# A nanobody against peptide-methionine (S)-S-oxide reductase

A tryptophan just short of the end of the target chain, with a second tryptophan beside it, is the most distinctive residue of this site. The target is peptide-methionine (S)-S-oxide reductase from Chlamydomonadales, possibly a single domain of it, and the binder is a nanobody. All structures and binding effects described here are predicted by computation, not measured.

Target sequence: MPEASFAKLPGVVKTRVGYTGGSRPNPTYESVCAGDGHTEAMRVWFDPAIISYEDLLKQFFREHDPTQKSKCQYKSAVWYHSEAQRTALAAVMKELEGKYRVRLATTVDPAGDWWDAEEYHQKYIEKSMMRRGSAGWW

Starting nanobody: EVQLVESGGGLVQPGGSLRLSCAASGGSVSSSPIGWFRQAPGKEREFVAAIHQRFGLTAYADSVKGRFTISADNSKNTAYLQMNSLKPEDTAVYYCAKKRTRTSDDWGQGTLVTVSS

Predicted structure:
Amino acid sequence: MPEASFAKLPGVVKTRVGYTGGSRPNPTYESVCAGDGHTEAMRVWFDPAIISYEDLLKQFFREHDPTQKSKCQYKSAVWYHSEAQRTALAAVMKELEGKYRVRLATTVDPAGDWWDAEEYHQKYIEKSMMRRGSAGWW
Amino acid sequence: EVQLVESGGGLVQPGGSLRLSCAASGGSVSSSPIGWFRQAPGKEREFVAAIHQRFGLTAYADSVKGRFTISADNSKNTAYLQMNSLKPEDTAVYYCAKKRTRTSDDWGQGTLVTVSS
Repeated sequence: MPEASFAKLPGVVKTRVGYTGGSRPNPTYESVCAGDGHTEAMRVWFDPAIISYEDLLKQFFREHDPTQKSKCQYKSAVWYHSEAQRTALAAVMKELEGKYRVRLATTVDPAGDWWDAEEYHQKYIEKSMMRRGSAGWW
Repeated sequence: EVQLVESGGGLVQPGGSLRLSCAASGGSVSSSPIGWFRQAPGKEREFVAAIHQRFGLTAYADSVKGRFTISADNSKNTAYLQMNSLKPEDTAVYYCAKKRTRTSDDWGQGTLVTVSS
């Protein structure tokens, strides 16, 4: 759902759905659904000359409820790839928490191992966003 | 998670008006997008309108622009859809939905709107 929204943004080069955040190697859609500790996530490649990391973060936070806790597979989470990203993320989260007097449930961790989701799952997510549901909102 | 209860549906003549309400509990109407979808008999569910109050964003399907207005009232934890200039093609079950995770939403049970003379 957020994956299709990100793919449409100017400056976003590529997106992929995958699994990360757990310790078990070679997760599958089925093992993640069964609670193997991984989160279903999206990896976004972008051109910072066209779109800022902060703008990507704001898009992320507007497309779901970051104040609700969810099971590990679907939790609100950001994995950062640099100290600059960590700092920017902390600032955005602090701004949102302060402005709206809320506590975000979003987890923040350094990026670790990544596994691409199966091609059928990539396609299913893409079709789902085009047909109905969360992805069809904006 | 968040429970959504729609109300305000009914029978109305073409050109008439209705206001739908979506009362939320277990979460705030302003913490993520909340909106309305509709499904006419034999058709796929389609987007109608959405609001993200904290980000000041609204969106409308082309078929309802200028006739429908979405709003939210934080003090009542309720979203509203004001429907004016109703047409027979607006006849549908209207569902309230609120985004929960990146891949899932919370949904109400629906309220029927019938526009007929």

Numbering is sequential along each chain and follows no antibody scheme. At the start, the target's Trp137 and Trp138 lie against residues from the nanobody's framework and its binding loops, CDR1 to CDR3. The target's Asp65 meets CDR1 and CDR3, its Arg62 and Tyr100 meet CDR2, and its Tyr74 meets CDR3. Each variant is made from the running best and compared with it.

## Around the target's Asp65 and tryptophan pair

The first replacement is serine 31 to threonine in CDR1, where the serine hydrogen-bonds to the target's Asp65. The variant is a better predicted binder and becomes the running best. Threonine keeps that bond and also packs against the target's Thr67 and Tyr100. Binder His52 and Phe55 gain contact with target Tyr100 and Leu96, respectively, although binder Arg54 loses its backbone bond to Tyr100. The added methyl group probably improves packing while the hydroxyl still serves the aspartate.

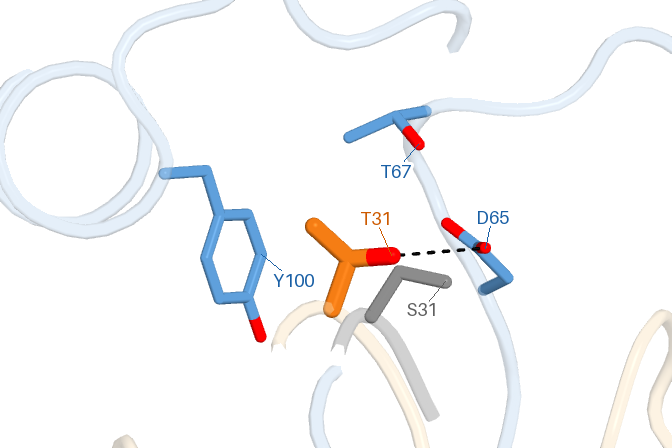
Serine 31 to threonine beside target Asp65, Thr67 and Tyr100, with the old side chain gray, the new one orange and target residues blue. Throughout, dashed lines are the polar contacts of just the one model drawn; only those that persist from model to model count as bonds in the text.

The next variant combines proline 33 to valine in CDR1 with threonine 101 to glycine in CDR3. The proline rests on both target tryptophans, and the threonine on target Tyr74. The result is a far poorer predicted binder, with no reliable placement on the target. Both replacements free the backbone and alter a packing surface, so either could be responsible.

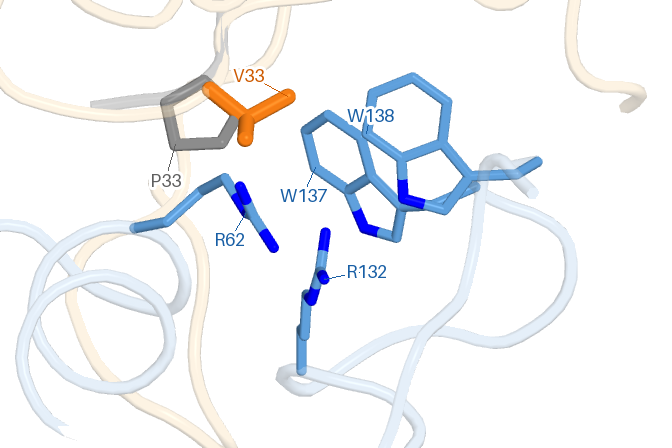
Proline 33 to valine, with target Arg62, Arg132, Trp137 and Trp138.

In CDR2, isoleucine 51 to leucine accompanies alanine 59 to tyrosine. The isoleucine grazes target Trp138, while the alanine packs against it. This too is a much poorer predicted binder. Leu51 has no consistent target contact, Tyr59 still meets Trp138, and binder Phe47 now reaches it as well. However, binder Leu57 leaves Trp138, and binder Thr31 and His52 stop packing on target Tyr100. The bulky tyrosine may shift the interface, but its effect cannot be separated from the leucine's.

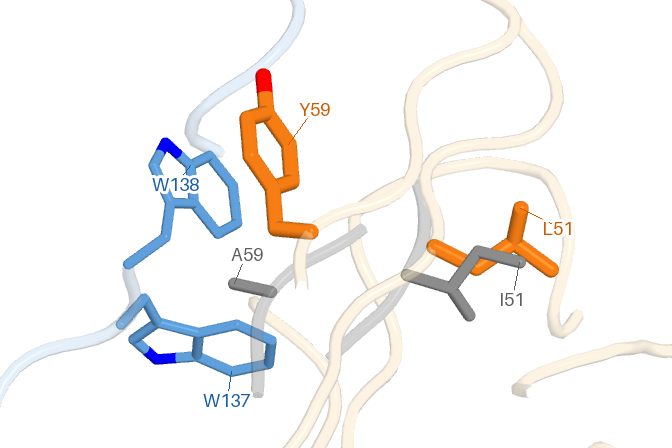
Alanine 59 to tyrosine and isoleucine 51 to leucine, with target Trp137 and Trp138.

Serine 30 to isoleucine in CDR1 is paired with arginine 100 to lysine in CDR3. The serine only brushes target Tyr100, and the arginine forms a backbone-to-backbone hydrogen bond with target Asp65. Together they give a better predicted binder, and both enter the running best. Ile30 lightly touches the target's Lys99 and Tyr100, while the new lysine keeps the backbone bond. These nearly unchanged contacts do not explain the gain.

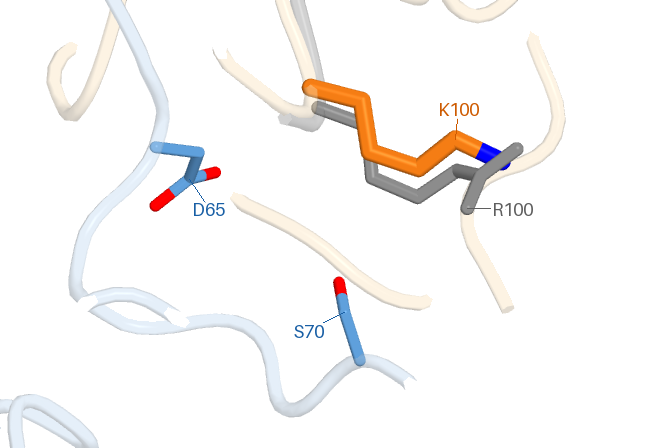
Arginine 100 to lysine, with target Asp65 and Ser70.

## CDR3 and its neighbors at the target's Trp137, Tyr74 and Asp65

Lysine 99 to leucine changes a CDR3 residue that packs on target Trp137. On its own, it makes a far poorer predicted binder, and the complex has no dependable arrangement. Leucine might seem well suited to an aromatic ring, but lysine offers a longer, unbranched chain with a charged tip. That reach or charge appears to matter more than hydrophobicity.

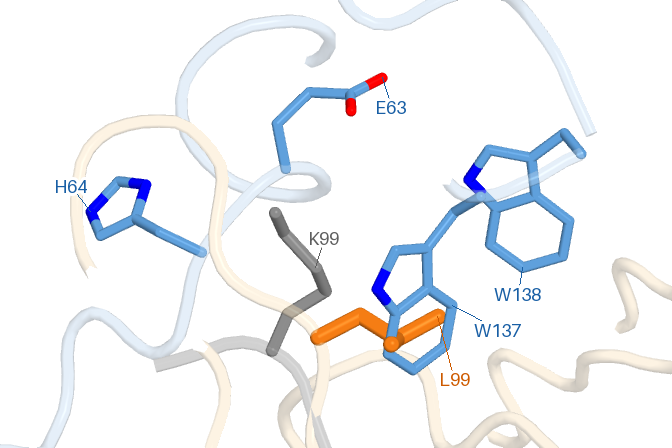
Lysine 99 to leucine, overlaid on the earlier design's pose, with target Glu63, His64, Trp137 and Trp138.

Threonine 101 to leucine alters the CDR3 contact with target Tyr74. Again the variant is a much poorer predicted binder, lacking a well-defined binding mode. Threonine's hydroxyl or its compact, branched shape may help set the loop against the ring, although no hydrogen bond to the target is evident.

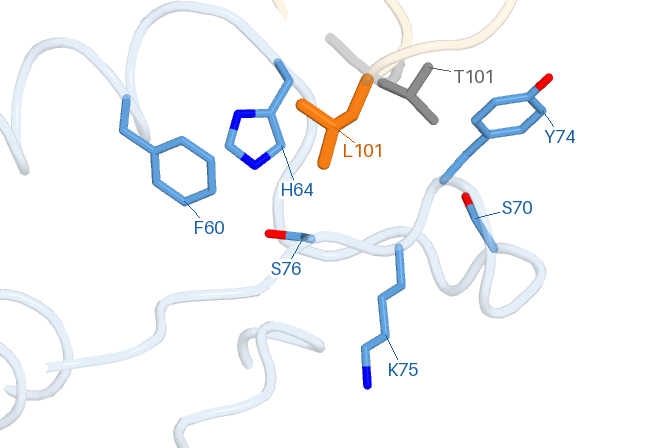
Threonine 101 to leucine, with target residues including His64, Ser70 and Tyr74.

Alanine 50 to isoleucine in CDR2 comes with arginine 102 to asparagine in CDR3. The alanine sits against both target tryptophans, whereas the arginine now only skims target Glu40 and His64. The pair yields a far poorer predicted binder that cannot be placed with confidence. Isoleucine could crowd the rings, though the loss of arginine's charge may also contribute.

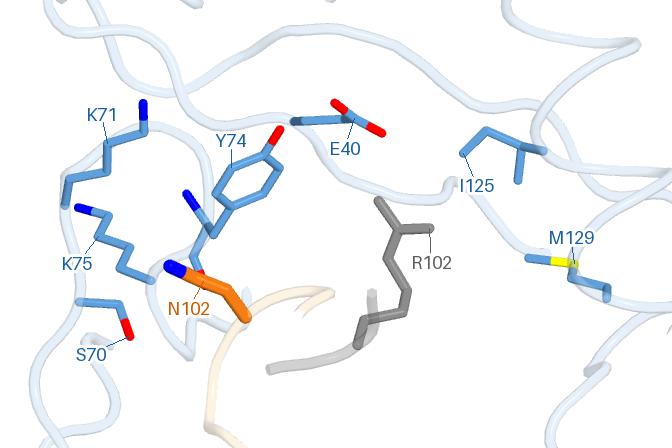
Arginine 102 to asparagine, overlaid on the earlier design's pose, with target residues including Glu40, Tyr74 and Ile125.

Lysine 98 to arginine acts on the CDR3 salt bridge to target Asp65. Although the positive charge remains, this is a much poorer predicted binder, and its position on the target is uncertain. Charge alone is evidently insufficient. The site probably suits lysine's length and small amino group more than arginine's broad, flat end.

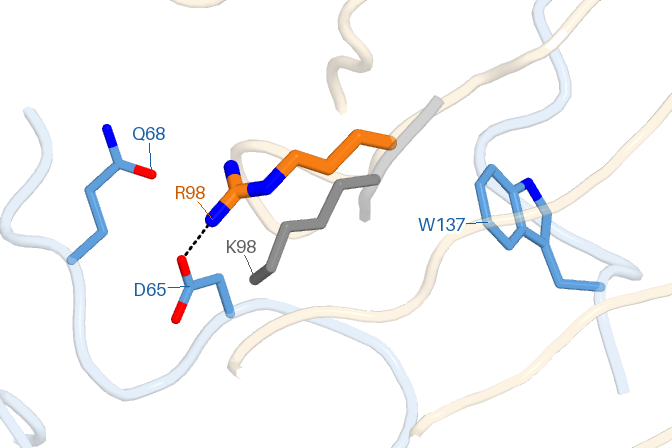
Lysine 98 to arginine, with target Asp65, Gln68 and Trp137.

Another variant joins isoleucine 30 to tryptophan with lysine 98 to asparagine. The isoleucine lies at the fringe of target Lys99 and Tyr100, and the lysine pairs with target Asp65. A far poorer predicted binder results, with no settled pose. Short, neutral asparagine cannot form the salt bridge, which is a plausible cause, but the large tryptophan may also interfere.

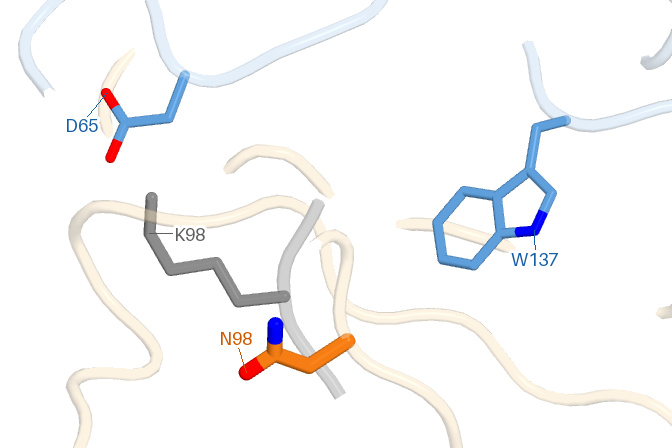
Lysine 98 to asparagine, with target Asp65 and Trp137.

Isoleucine 30 to valine is then combined with lysine 99 to leucine, changing the same fringe contact and the packing on target Trp137. This variant is also a much poorer predicted binder without a reliable pose. The leucine has that effect alone, so the result says little about valine beyond its failure to compensate.

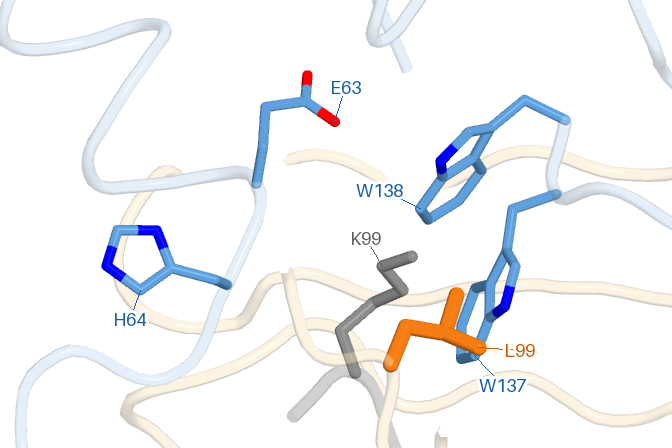
Lysine 99 to leucine, overlaid on the earlier design's pose, with target Glu63, His64, Trp137 and Trp138.

## CDR1 and its neighbors along the target's Asp65 loop

Serine 32 to asparagine in CDR1 accompanies threonine 103 to arginine in CDR3. The serine packs against target His64 and Asp65, and the threonine hardly reaches target Tyr74. The combination is a far poorer predicted binder, and no convincing complex emerges. Asparagine may be too large for the close approach to Asp65, or arginine may suit its surroundings badly.

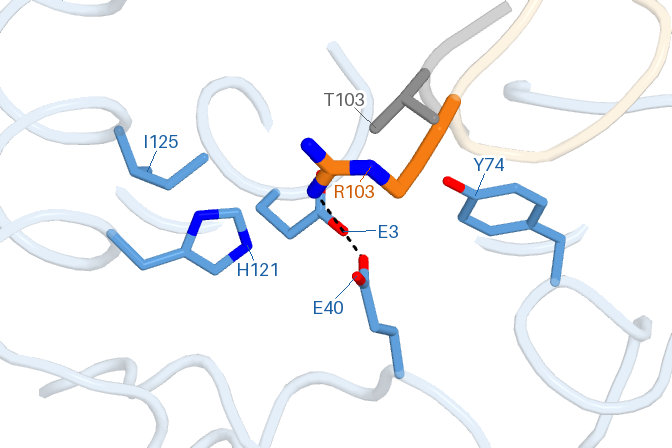
Threonine 103 to arginine, with target residues including Glu40, Tyr74 and Ile125.

Threonine 31 to alanine changes a residue that hydrogen-bonds to target Asp65, packs on Thr67 and Tyr100, and bonds to Tyr100 through its backbone. The variant is a much poorer predicted binder. Alanine makes only faint contact with target residues 64 to 67. Binder His52 loses its hydrogen bond and packing with target Tyr100, and a new salt bridge from binder Arg54 to target Glu95 does not compensate. Threonine's hydroxyl and methyl groups seem to hold CDR1 in place and help position CDR2.

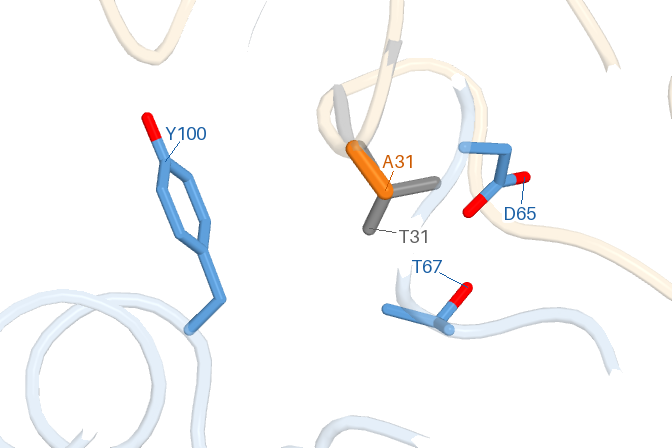
Threonine 31 to alanine, with target Asp65, Thr67 and Tyr100.

Threonine 31 to leucine is tested with lysine 99 to isoleucine, affecting those same CDR1 contacts and the CDR3 packing on target Trp137. The outcome is a far poorer predicted binder with no trustworthy placement. Leucine lacks a hydroxyl for Asp65, and isoleucine lacks lysine's reach and charge. Both explanations agree with the single replacements at these positions.

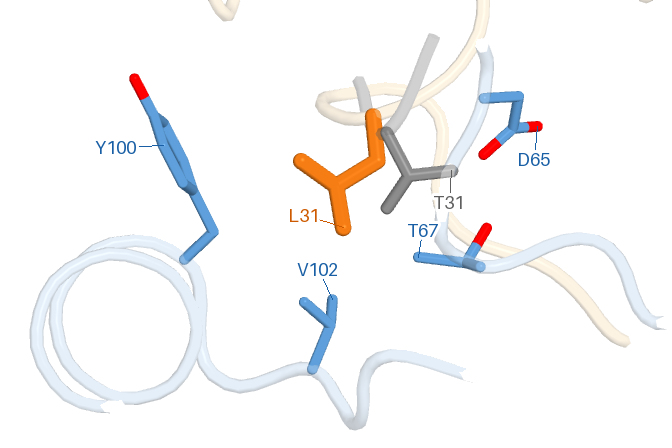
Threonine 31 to leucine, with target Asp65, Thr67, Tyr100 and Val102.

## The flanks at the target's Tyr100, Tyr74 and Arg62

Arginine 54 to valine in CDR2 is paired with threonine 103 to tyrosine in CDR3. The arginine packs on the target's Lys99 and Tyr100 and hydrogen-bonds to the backbone of that lysine, while the threonine grazes target Tyr74. This variant is a better predicted binder and takes over as the running best. Valine keeps the packing without the bond, Tyr103 lies against target Glu40, Tyr74 and Ile125, and binder Leu57 gains contact with target Arg62. The aromatic ring may cover previously unused surface, and valine removes a positive charge near a target lysine. Neither effect is tested alone.

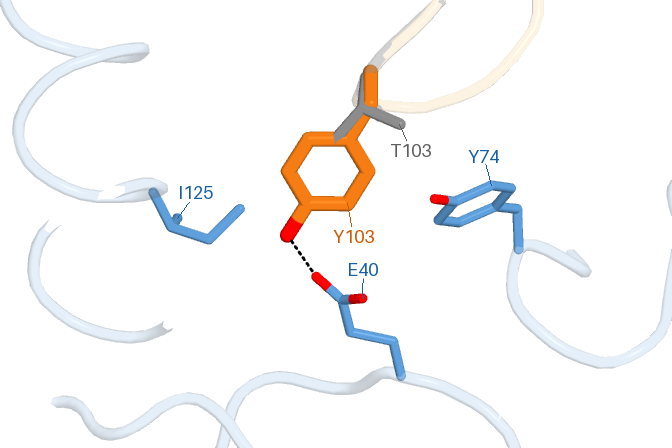
Threonine 103 to tyrosine, with target Glu40, Tyr74 and Ile125.

Valine 54 to alanine comes with lysine 100 to arginine. The valine rests on the target's Lys99 and Tyr100, and the binder's lysine bonds through its backbone to target Asp65. The two make a much poorer predicted binder. Alanine packs on and forms a backbone bond with Tyr100 but no longer packs on target Lys99. Arginine keeps the Asp65 bond and reaches target Gln68. In CDR1, Ser28 gains backbone bonds to target Asp65 and Thr67, but Gly26 loses its bond to Gln68, and Thr31 loses its Asp65 bond and Thr67 packing. This rearrangement may account for the decline, whichever replacement causes it.

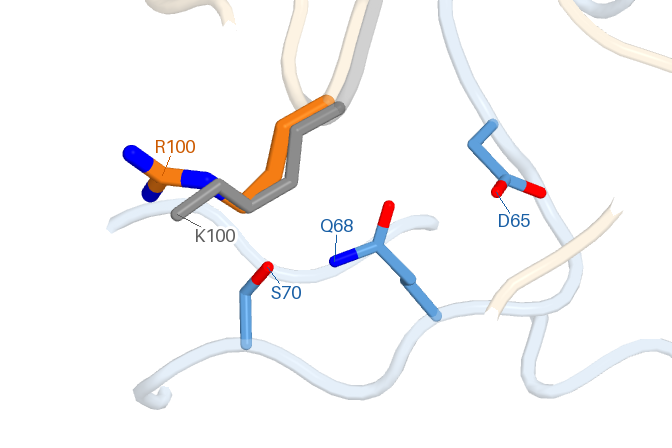
Lysine 100 to arginine, with target Asp65, Gln68 and Ser70.

In CDR3, lysine 99 to arginine is combined with threonine 101 to tyrosine. The lysine packs on target Trp137, close to the like-charged Arg132, and the threonine packs on target Tyr74. The variant is a far poorer predicted binder. Arginine still meets Trp137, and the new tyrosine touches Ser70 and Tyr74. However, binder Tyr103 loses Tyr74, and binder Thr31 loses its backbone bond to target Tyr100. The two binder tyrosines may compete for one surface, though the arginine could also disturb the loop.

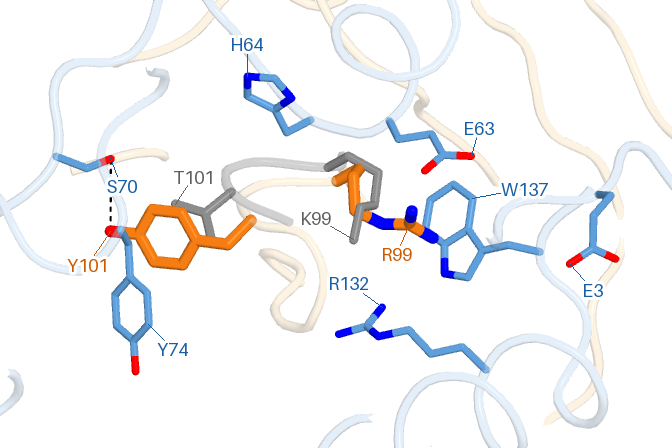
Lysine 99 to arginine and threonine 101 to tyrosine, with target residues including Ser70, Tyr74, Arg132 and Trp137.

Glycine 27 to asparagine in CDR1 accompanies leucine 57 to lysine in CDR2. The glycine brushes target Gln68, and the leucine packs on target Arg62 and Trp138. A much poorer predicted binder follows. Asparagine makes no lasting target contact, while lysine stays on Trp138 but brings its charge near Arg62. Binder Gly26 and Thr31 lose their backbone bonds to the target, and binder His52 no longer packs on target Tyr100. Charge repulsion and reduced CDR1 flexibility are both plausible causes.

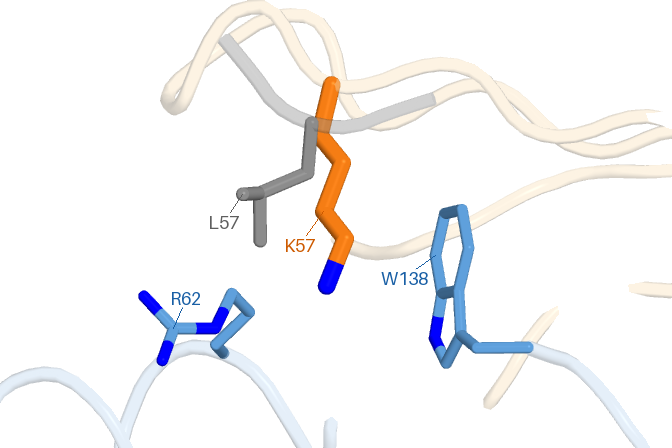
Leucine 57 to lysine, with target Arg62 and Trp138.

## The resulting interface

The best design overall carries serine 30 to isoleucine, serine 31 to threonine, arginine 54 to valine, arginine 100 to lysine and threonine 103 to tyrosine. It is a far better predicted binder than the starting nanobody, and its interface is modelled with confidence.

Final nanobody: EVQLVESGGGLVQPGGSLRLSCAASGGSVITSPIGWFRQAPGKEREFVAAIHQVFGLTAYADSVKGRFTISADNSKNTAYLQMNSLKPEDTAVYYCAKKKTRYSDDWGQGTLVTVSS

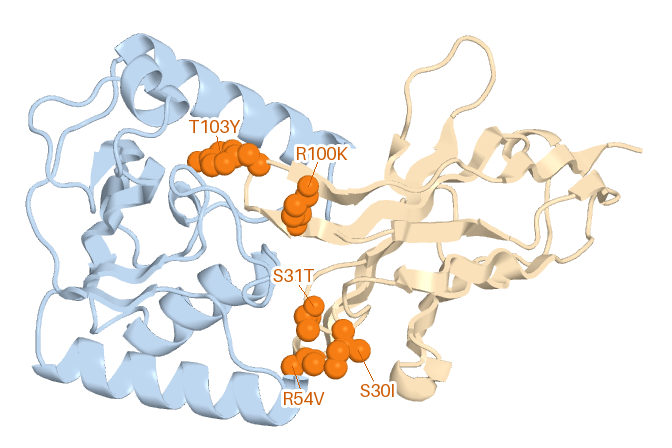
The whole final complex, with the target pale blue, the binder pale orange and the side chains that differ from the start as orange spheres.

At the target's Asp65, the predictions favor a small hydroxyl-bearing side chain at binder position 31, preferably threonine, and lysine at 98 for the salt bridge. Binder Ser32 packs alongside, and Lys100 bonds through its backbone. Around the target's tryptophans, they favor keeping the binder's compact Pro33, Ala50, Ala59 and Ala97, its aromatic Phe37 and Phe47, and its long Lys99. Binder Asp105 also hydrogen-bonds to target Trp137 and pairs with Arg132.

On the flanks, the favored design places uncharged Val54, Phe55 and Leu57, together with His52, along the target's Arg62 and Tyr100 surface. It keeps a small threonine at 101 against target Tyr74 and extends a tyrosine from 103 toward Glu40 and Ile125. Support for the residues at 30, 54, 100 and 103 comes only from paired replacements.

The clearest replacements to avoid are alanine at 31, arginine at 98, and leucine at 99 or 101, each of which alone greatly weakens predicted binding. Less directly, the predictions argue against added bulk beside the tryptophans, a positive charge next to target Arg62, and new contacts gained at the expense of those around binder Thr31.